# Side-chain recognition between a minibinder and a DUF985 protein

The target was a DUF985 domain-containing protein from Rhodobacterales, and its partner was a 74-residue minibinder.

Target sequence: MMQDMNAQEIIETLQLERHPEGGWYRQTWVEDTVDAASGGNAGRSAPRRPSGTCIYFLLGAGEQSHWHRVDATEIWLYHAGAPLVLSLAATDQGPATDHLLTPNLREGRPQLIVPKDHWQAARSTGDWTLVSCTVSPGFDFSGFTLATEGFDIPRA

Starting binder sequence: LPTAEDLTPEWRERNREIALRILMEGAEFFRSDGGEGLRIFARAAIRFFMENRGMSREELEELLEEAKREVAKQ

The predicted pose of the binder on its target:
């Protein structure tokens, strides 16, 4: 069923929109918790952060998720399409390592974890790949860093 | 959506500072791409701050223009 769809049909069906780092997404879940970070300070002047967020994320041919870093743990969960290469690096000096997100357990894993503050980038190996991405604590632009133009992390 | 706690003057000022920083990161990253990448990035960031931090679109669009000017000085 889904494997018979092209990327545009998936984008329309799931109501995805362009993602700032590349590709297409829609946030499907936010777990709002008002008590986690503040230690009970009433009348707060500090931002609150959800305990978790989840998006659908789709990368088509020629699209990429550009090198970026998030101050929380992210999990990539394969749903359909071609295998996806997830590149990870602990620091901007590398080495970057490539990991295959795929249902084929002989070649990779359908679930990959990006540790907090690690650099990540991604591309599909075919016409499209559909995944979910979770972030815990939930995604917040205050903890997001986008790599500078032309930035690439050396591979081993 | 923002709560009453999210509307304090300190919270509003911090949100403006965070929004400007994020928009500057986008403006810097997409400096050379003819504008399309920054437009996509800014749209997502602006929506985030409107929906989660109670900021107006007009205010955020003004911050985007400020971010572009600050990056151009670097």

The site combined strand and loop residues from Phe139 to Glu149 of the target with its Glu17 to Pro20 stretch, Tyr25, His66 and a patch around Pro47. The binder faced this surface with two helices.

All structures and effects on binding described here were computed, and none was measured. Each candidate carried binder mutations and was compared with the reference, the best design up to that point.

## 1. Isoleucine 40 to leucine

In simulations of the complex, the isoleucine 40 to leucine variant was predicted to bind less favorably than the reference. Ile40, on the binder's second helix, had rested against target Arg18, and the variant could not be placed reliably. Since both side chains are equally large, the position of the branch may have mattered.

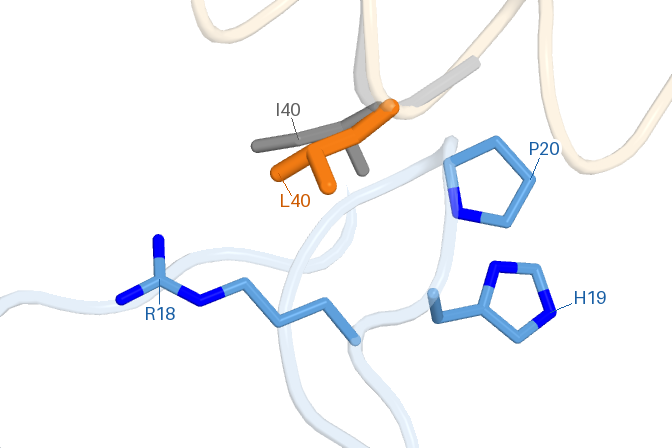
Isoleucine 40 to leucine, with the old side chain gray, the new one orange, and target Arg18, His19 and Pro20 blue. The close-ups each come from a single predicted structure, whose polar contacts are dashed; the text counts only contacts that most of the models share.

## 2. Arginine 21 to glutamate, alanine 45 to lysine, phenylalanine 48 to threonine

Where arginine 21 became glutamate, alanine 45 lysine and phenylalanine 48 threonine, predicted affinity fell steeply. Binder Arg21 had hydrogen-bonded to the backbone of target Ser142, while binder Ala45 and Phe48 had met target Phe141. No dependable arrangement emerged. Charge reversal, a lysine in a nonpolar contact and loss of a ring could each have contributed.

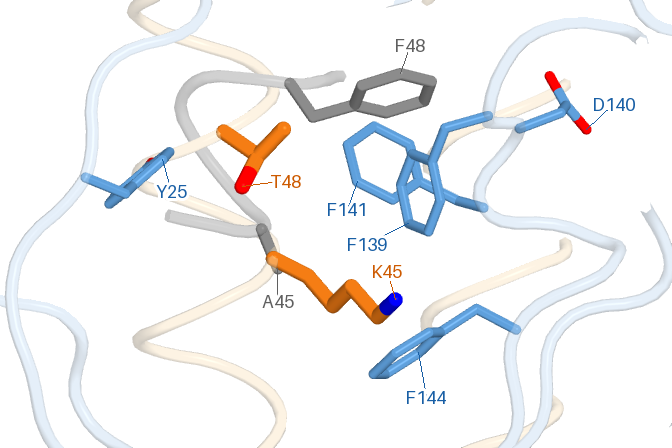
Phenylalanine 48 to threonine and alanine 45 to lysine, with target Asp140, Phe141 and Phe144.

## 3. Phenylalanine 48 to tryptophan

Introduced into the reference, phenylalanine 48 to tryptophan produced a predicted gain in binding. This second-helix position kept its contacts with target Asp140 and Phe141 and now reached Phe139, suggesting that the broader indole covered the loop better. The candidate became the reference.

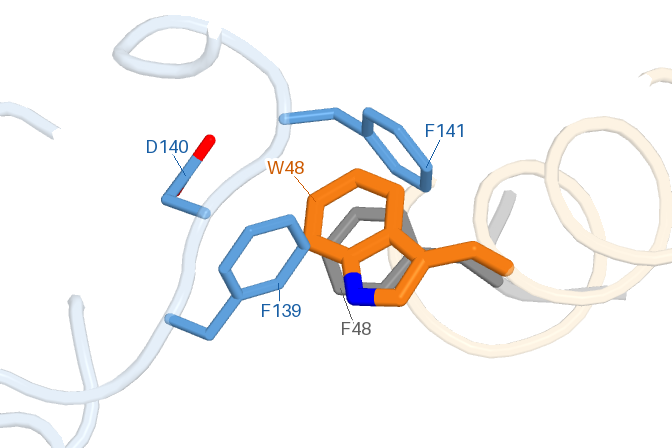
Phenylalanine 48 to tryptophan, with target Phe139, Asp140 and Phe141.

## 4. Arginine 47 to histidine

With arginine 47 changed to histidine, the modelled complex seemed more loosely bound. From the second helix, arginine had formed a salt bridge with target Glu17 and a hydrogen bond to target Tyr25. Histidine only grazed Glu17, probably being too short and too seldom charged to substitute.

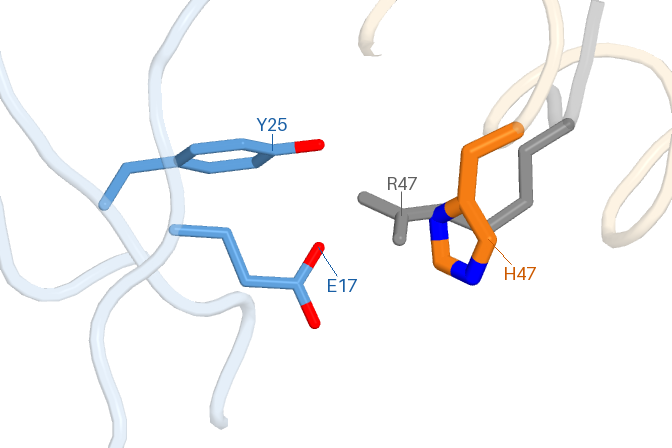
Arginine 47 to histidine, with target Glu17 and Tyr25.

## 5. Tryptophan 11 to phenylalanine

Carrying tryptophan 11 to phenylalanine, the binder was predicted to bind as before. The smaller ring, on the first helix, still lay against target Ser45, Ala46 and Pro47 but lost an apparently dispensable hydrogen bond to the Ser45 backbone. A tie left the reference unchanged.

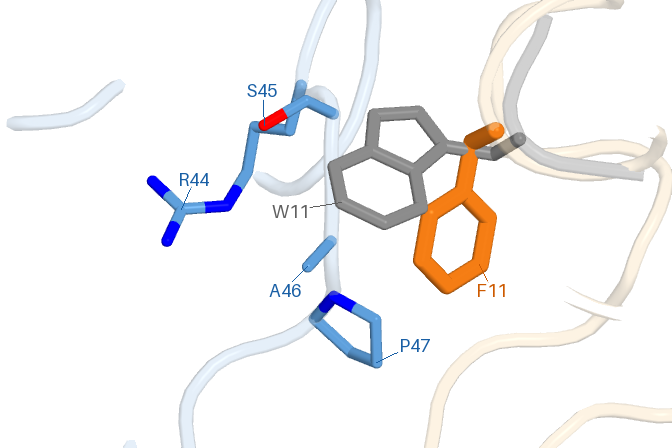
Tryptophan 11 to phenylalanine, with target Ser45, Ala46 and Pro47.

## 6. Arginine 21 to isoleucine

Benchmarked against the reference, the arginine 21 to isoleucine variant ranked far lower for predicted binding. This first-helix arginine had donated hydrogen bonds to the backbone of target Ser142 and Phe144. A hydrocarbon side chain cannot do so, which may explain why the variant's placement was uncertain.

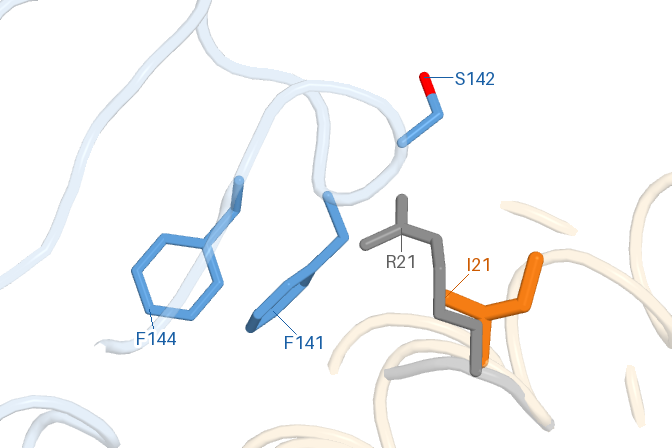
Arginine 21 to isoleucine, with target Phe141, Ser142 and Phe144.

## 7. Tryptophan 11 to glutamate

In simulations, the tryptophan 11 to glutamate variant was predicted to bind about as favorably as the reference. Glutamate gave up the contacts with target Ser45 and merely brushed Ala46 and Pro47. Despite its size, the indole seemed to contribute little to computed binding.

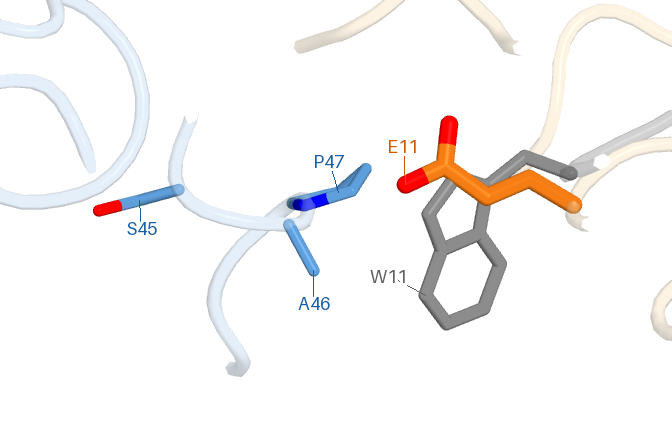
Tryptophan 11 to glutamate, with target Ser45, Ala46 and Pro47.

## 8. Phenylalanine 29 to valine

Where phenylalanine 29 was mutated to valine, computed affinity was preserved. The first-helix ring had spanned target His66 and Leu146 through Glu149, whereas valine reached only Leu146 and Thr148. Its neighbors may have compensated, as binder Glu28 settled against target Thr148 and binder Phe30 against target His66.

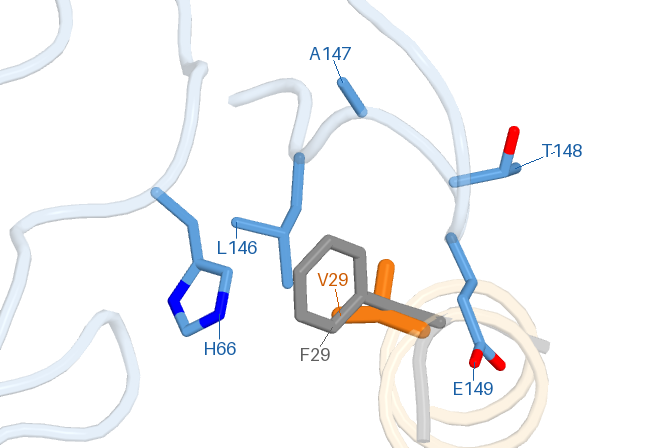
Phenylalanine 29 to valine, with target His66 and Leu146 through Glu149.

## 9. Glutamate 5 to tyrosine, isoleucine 22 to leucine, alanine 44 to valine

Introduced together, glutamate 5 to tyrosine, isoleucine 22 to leucine and alanine 44 to valine produced no net change in predicted binding. Loop position 5 made no lasting contact either way. Binder Leu22 kept target Phe141 and added Phe144, while binder Val44 kept target Pro20 and added Phe141. Binder Phe41, however, lost target Phe144, so packing may simply have been redistributed.

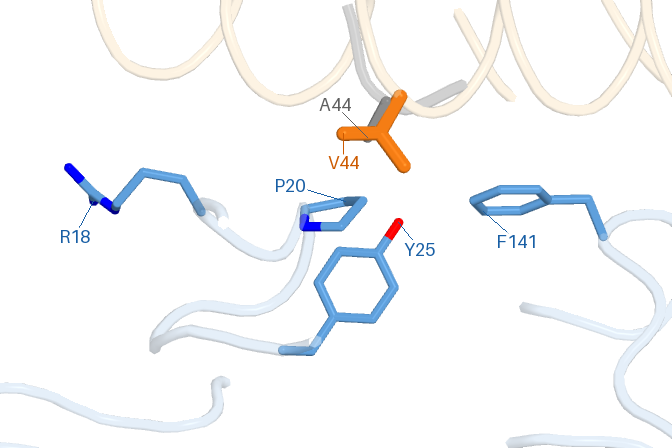
Alanine 44 to valine, with target Arg18, Pro20, Tyr25 and Phe141.

## 10. Arginine 21 to tyrosine

With arginine 21 changed to tyrosine, the modelled complex seemed far more loosely bound, and its geometry was unresolved. Tyrosine can donate a hydrogen bond, but its rigid, neutral ring presumably could not match arginine's reach to the backbone of target Ser142 and Phe144.

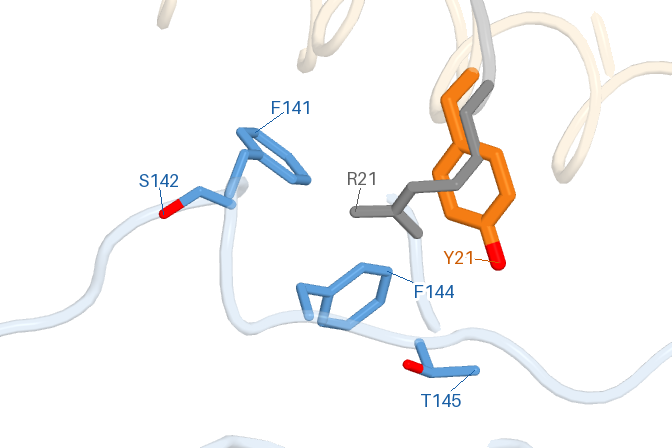
Arginine 21 to tyrosine, with target Ser142, Phe144 and Thr145.

## 11. Glutamate 25 to phenylalanine

Bearing glutamate 25 to phenylalanine, the binder was expected to bind much less readily. The first-helix glutamate had lain against target Thr145 and hydrogen-bonded to the backbone of target Leu146. The variant found no trustworthy fit, plausibly because a bulky ring had replaced that backbone's polar partner.

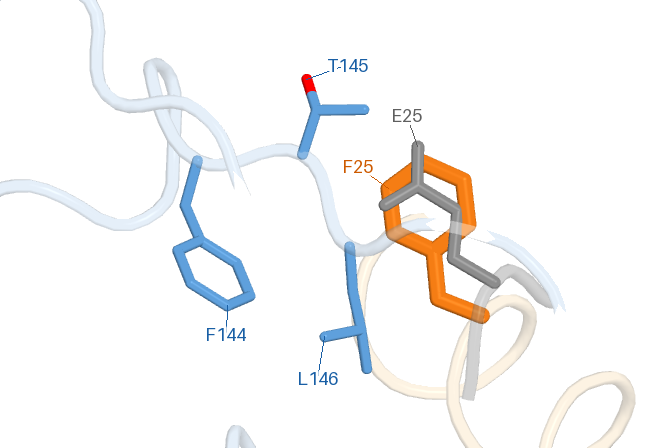
Glutamate 25 to phenylalanine, with target Phe144, Thr145 and Leu146.

## 12. Arginine 47 to proline

Set against the reference, the arginine 47 to proline variant ranked far lower for computed binding and could not be positioned with confidence. Proline offered nothing to replace the bonds to target Glu17 and Tyr25. Lacking an amide hydrogen, it may also have distorted the second helix, consistent with a larger loss than histidine caused.

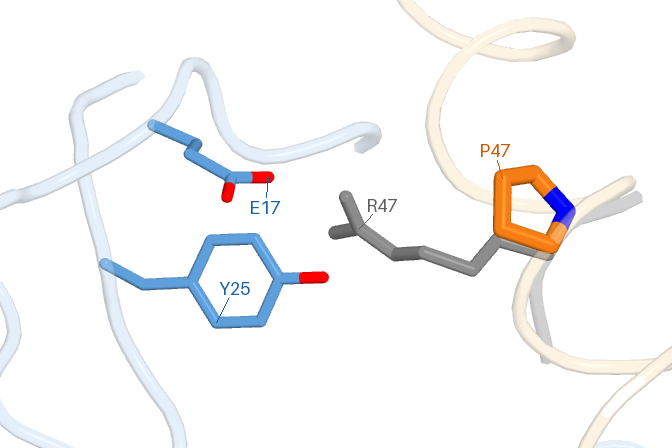
Arginine 47 to proline, superimposed on the earlier design's pose, with target Glu17 and Tyr25.

## 13. Leucine 7 to phenylalanine, tryptophan 11 to glutamate, phenylalanine 29 to valine

In simulations, the candidate combining leucine 7 to phenylalanine, tryptophan 11 to glutamate and phenylalanine 29 to valine was predicted to bind about as favorably as the reference. Binder Phe7 gained a contact with target Pro47, binder Glu11 made no steady contact, and binder Val29 retained target His66, Leu146 and Thr148. Binder Ser32 and Arg53 lost their respective contacts with target Glu149 and Pro47. The tie could have concealed opposing effects.

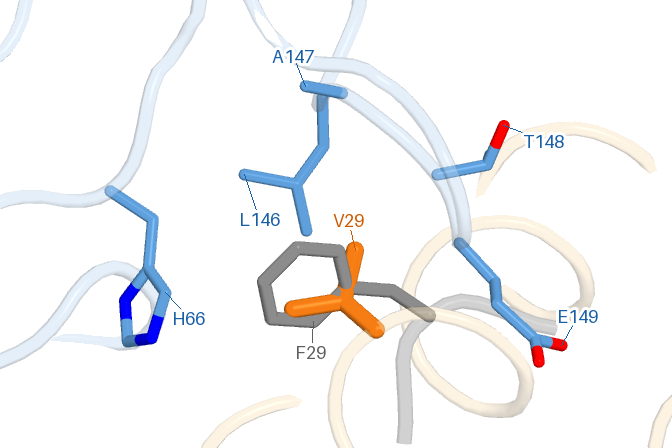
Phenylalanine 29 to valine, with target His66, Leu146 and Thr148.

## 14. Leucine 7 to phenylalanine

Where leucine 7 alone was mutated to phenylalanine, predicted affinity climbed sharply. Leucine, in a loop before the first helix, had made no persistent contact, but the ring lay against target Ala46 and Pro47. Aromatic faces pair well with proline, a plausible source of the gain. The accompanying mutations in candidate 13 had apparently masked this benefit, though each was neutral alone. This candidate became the reference.

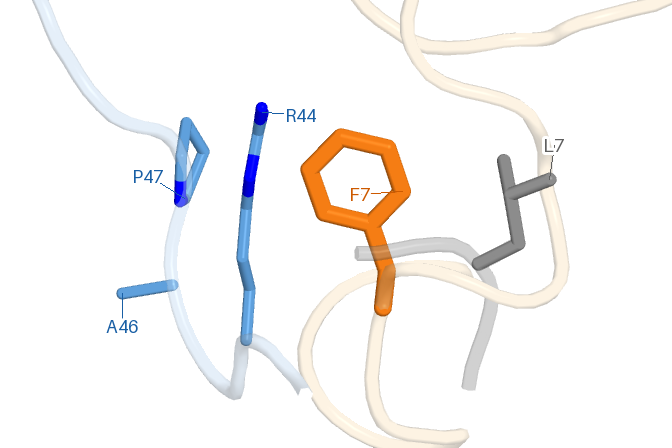
Leucine 7 to phenylalanine, with target Arg44, Ala46 and Pro47.

## 15. Tryptophan 11 to methionine, isoleucine 22 to phenylalanine, phenylalanine 41 to tryptophan

Introduced into the reference, tryptophan 11 to methionine, isoleucine 22 to phenylalanine and phenylalanine 41 to tryptophan produced a large predicted loss in binding. Binder Trp11 had touched target Ala46 and Pro47. Binder Ile22 and Phe41 had together covered target Pro20, Phe141, Phe144 and Leu146. Enlarging both may have crowded this cluster, but the model was unreliable and no mutation was isolated.

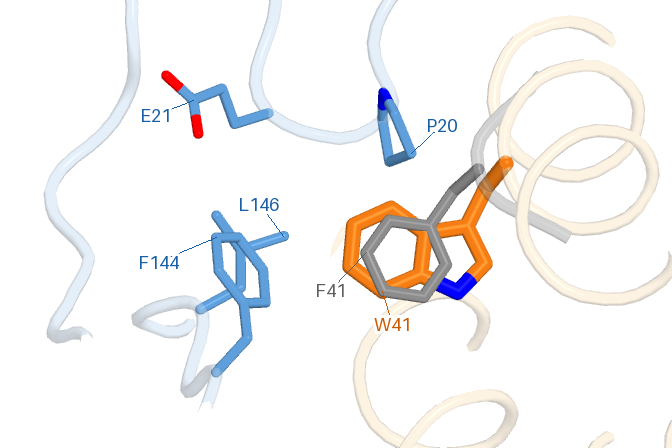
Phenylalanine 41 to tryptophan, with target Pro20, Phe144 and Leu146.

## 16. Glutamate 28 to aspartate

With glutamate 28 shortened to aspartate, the modelled complex seemed just as tightly bound. Both acids only skimmed target Thr148 and Glu149 from the first helix, so there was probably little interaction to lose.

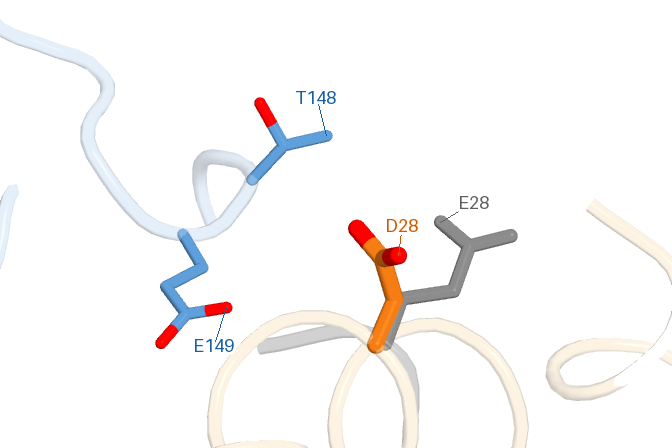
Glutamate 28 to aspartate, with target Thr148 and Glu149.

## 17. Glutamate 25 to glutamine, glutamate 28 to alanine, phenylalanine 29 to methionine

Carrying glutamate 25 to glutamine, glutamate 28 to alanine and phenylalanine 29 to methionine, the binder was predicted to bind more readily and became the reference. Its Gln25 preserved the contacts with target Thr145 and Leu146, and its Met29 covered target His66 and Leu146 through Thr148. Target Glu149 lost the ring contact but gained backbone hydrogen bonds involving binder Ala28 and Ser32. Binder Phe30 reached target His66, while binder Arg21 lost its bond to target Phe144.

Less negative charge near target Glu149, together with a flexible methionine, may have allowed a closer fit, although no single mutation could be credited.

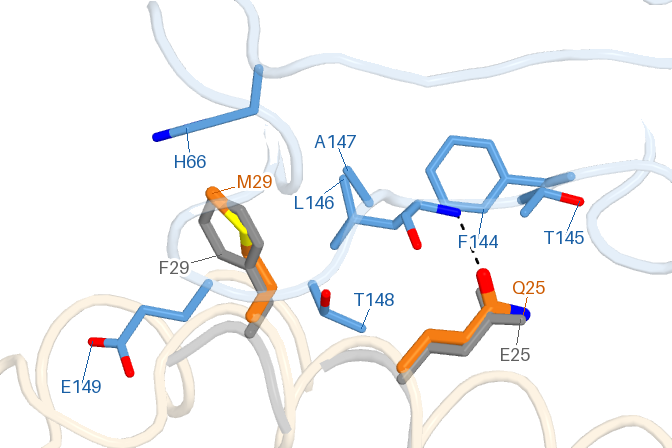
Phenylalanine 29 to methionine and glutamate 25 to glutamine, with target His66 and Phe144 through Glu149.

## 18. Tryptophan 48 to tyrosine

Compared with the reference, the tryptophan 48 to tyrosine variant ranked lower for predicted binding. Tyrosine stayed against target Phe141 but traded packing against target Asp140 for a hydrogen bond. Binder Gln25 and Arg47 also gained hydrogen bonds, to target Phe144 and Tyr25 respectively. The indole's broad surface seemed worth more than these additions, in keeping with its advantage over phenylalanine.

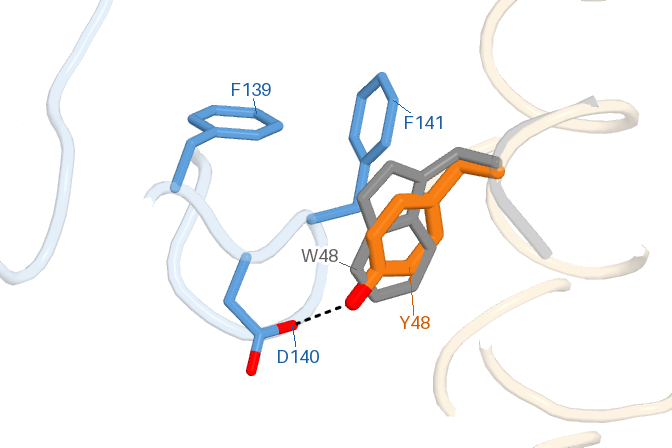
Tryptophan 48 to tyrosine, with target Phe139, Asp140 and Phe141.

## 19. Arginine 53 to lysine

In simulations, the arginine 53 to lysine variant was predicted to bind less favorably than the reference. Lysine kept the salt bridge from the second helix to target Asp140 but no longer touched target Pro47. Other contacts lapsed too, including the backbone bond between binder Ala28 and target Glu149. Arginine's flat guanidinium group apparently supplied packing as well as charge.

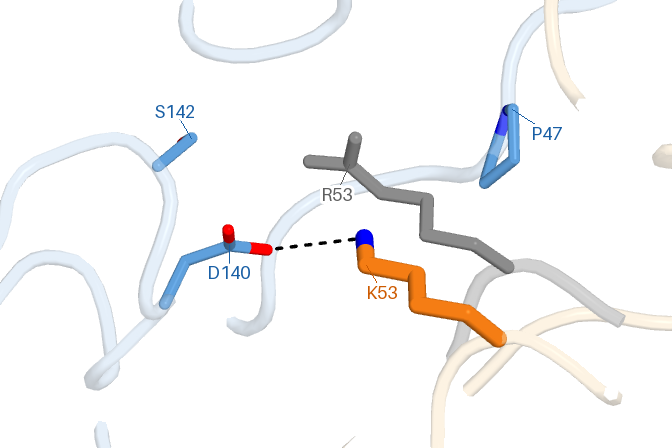
Arginine 53 to lysine, with target Pro47, Asp140 and Ser142.

## The resulting design

Candidate 17 was best overall and ranked far above the start for predicted binding. It carried leucine 7 to phenylalanine, glutamate 25 to glutamine, glutamate 28 to alanine, phenylalanine 29 to methionine and phenylalanine 48 to tryptophan.

Final binder sequence: LPTAEDFTPEWRERNREIALRILMQGAAMFRSDGGEGLRIFARAAIRWFMENRGMSREELEELLEEAKREVAKQ

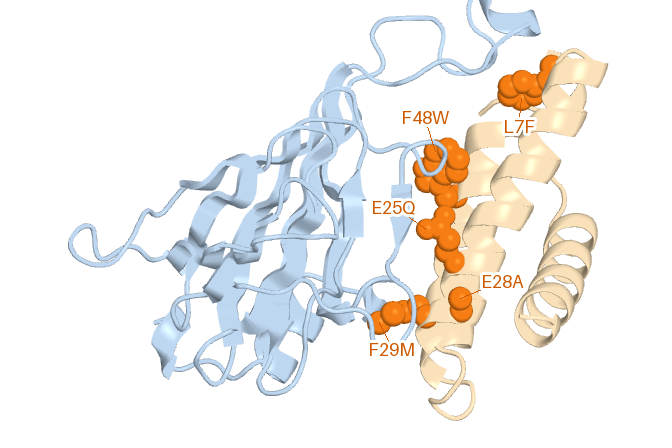
The final complex, with the target pale blue, the binder pale orange and side chains differing from the start as orange spheres.

## What the predictions favored

The predictions favored aromatic cover for the target's loops, with phenylalanine at binder position 7 against target Pro47 and tryptophan at 48 against target Asp140 and Phe141. Binder Ile22, Phe41, Ala44 and Ala45 supplied nonpolar packing around target Pro20, Phe141 and Phe144, and isoleucine was preferred to leucine at binder position 40.

Among the binder's polar residues, the predictions favored Arg21 for the target backbone, Arg47 for target Glu17 and Arg53 for target Asp140 and Pro47. Binder Gln25, Ala28 and Met29 were favored as a set. Positions 11, 28 and 29 tolerated the single mutations tried, though individually tolerated changes were not always harmless in combination.

The changes to avoid were replacing those arginines, using a smaller ring at 48, placing phenylalanine at 25 or proline at 47 and, less certainly, adding charge at 45 or enlarging 22 and 41 together.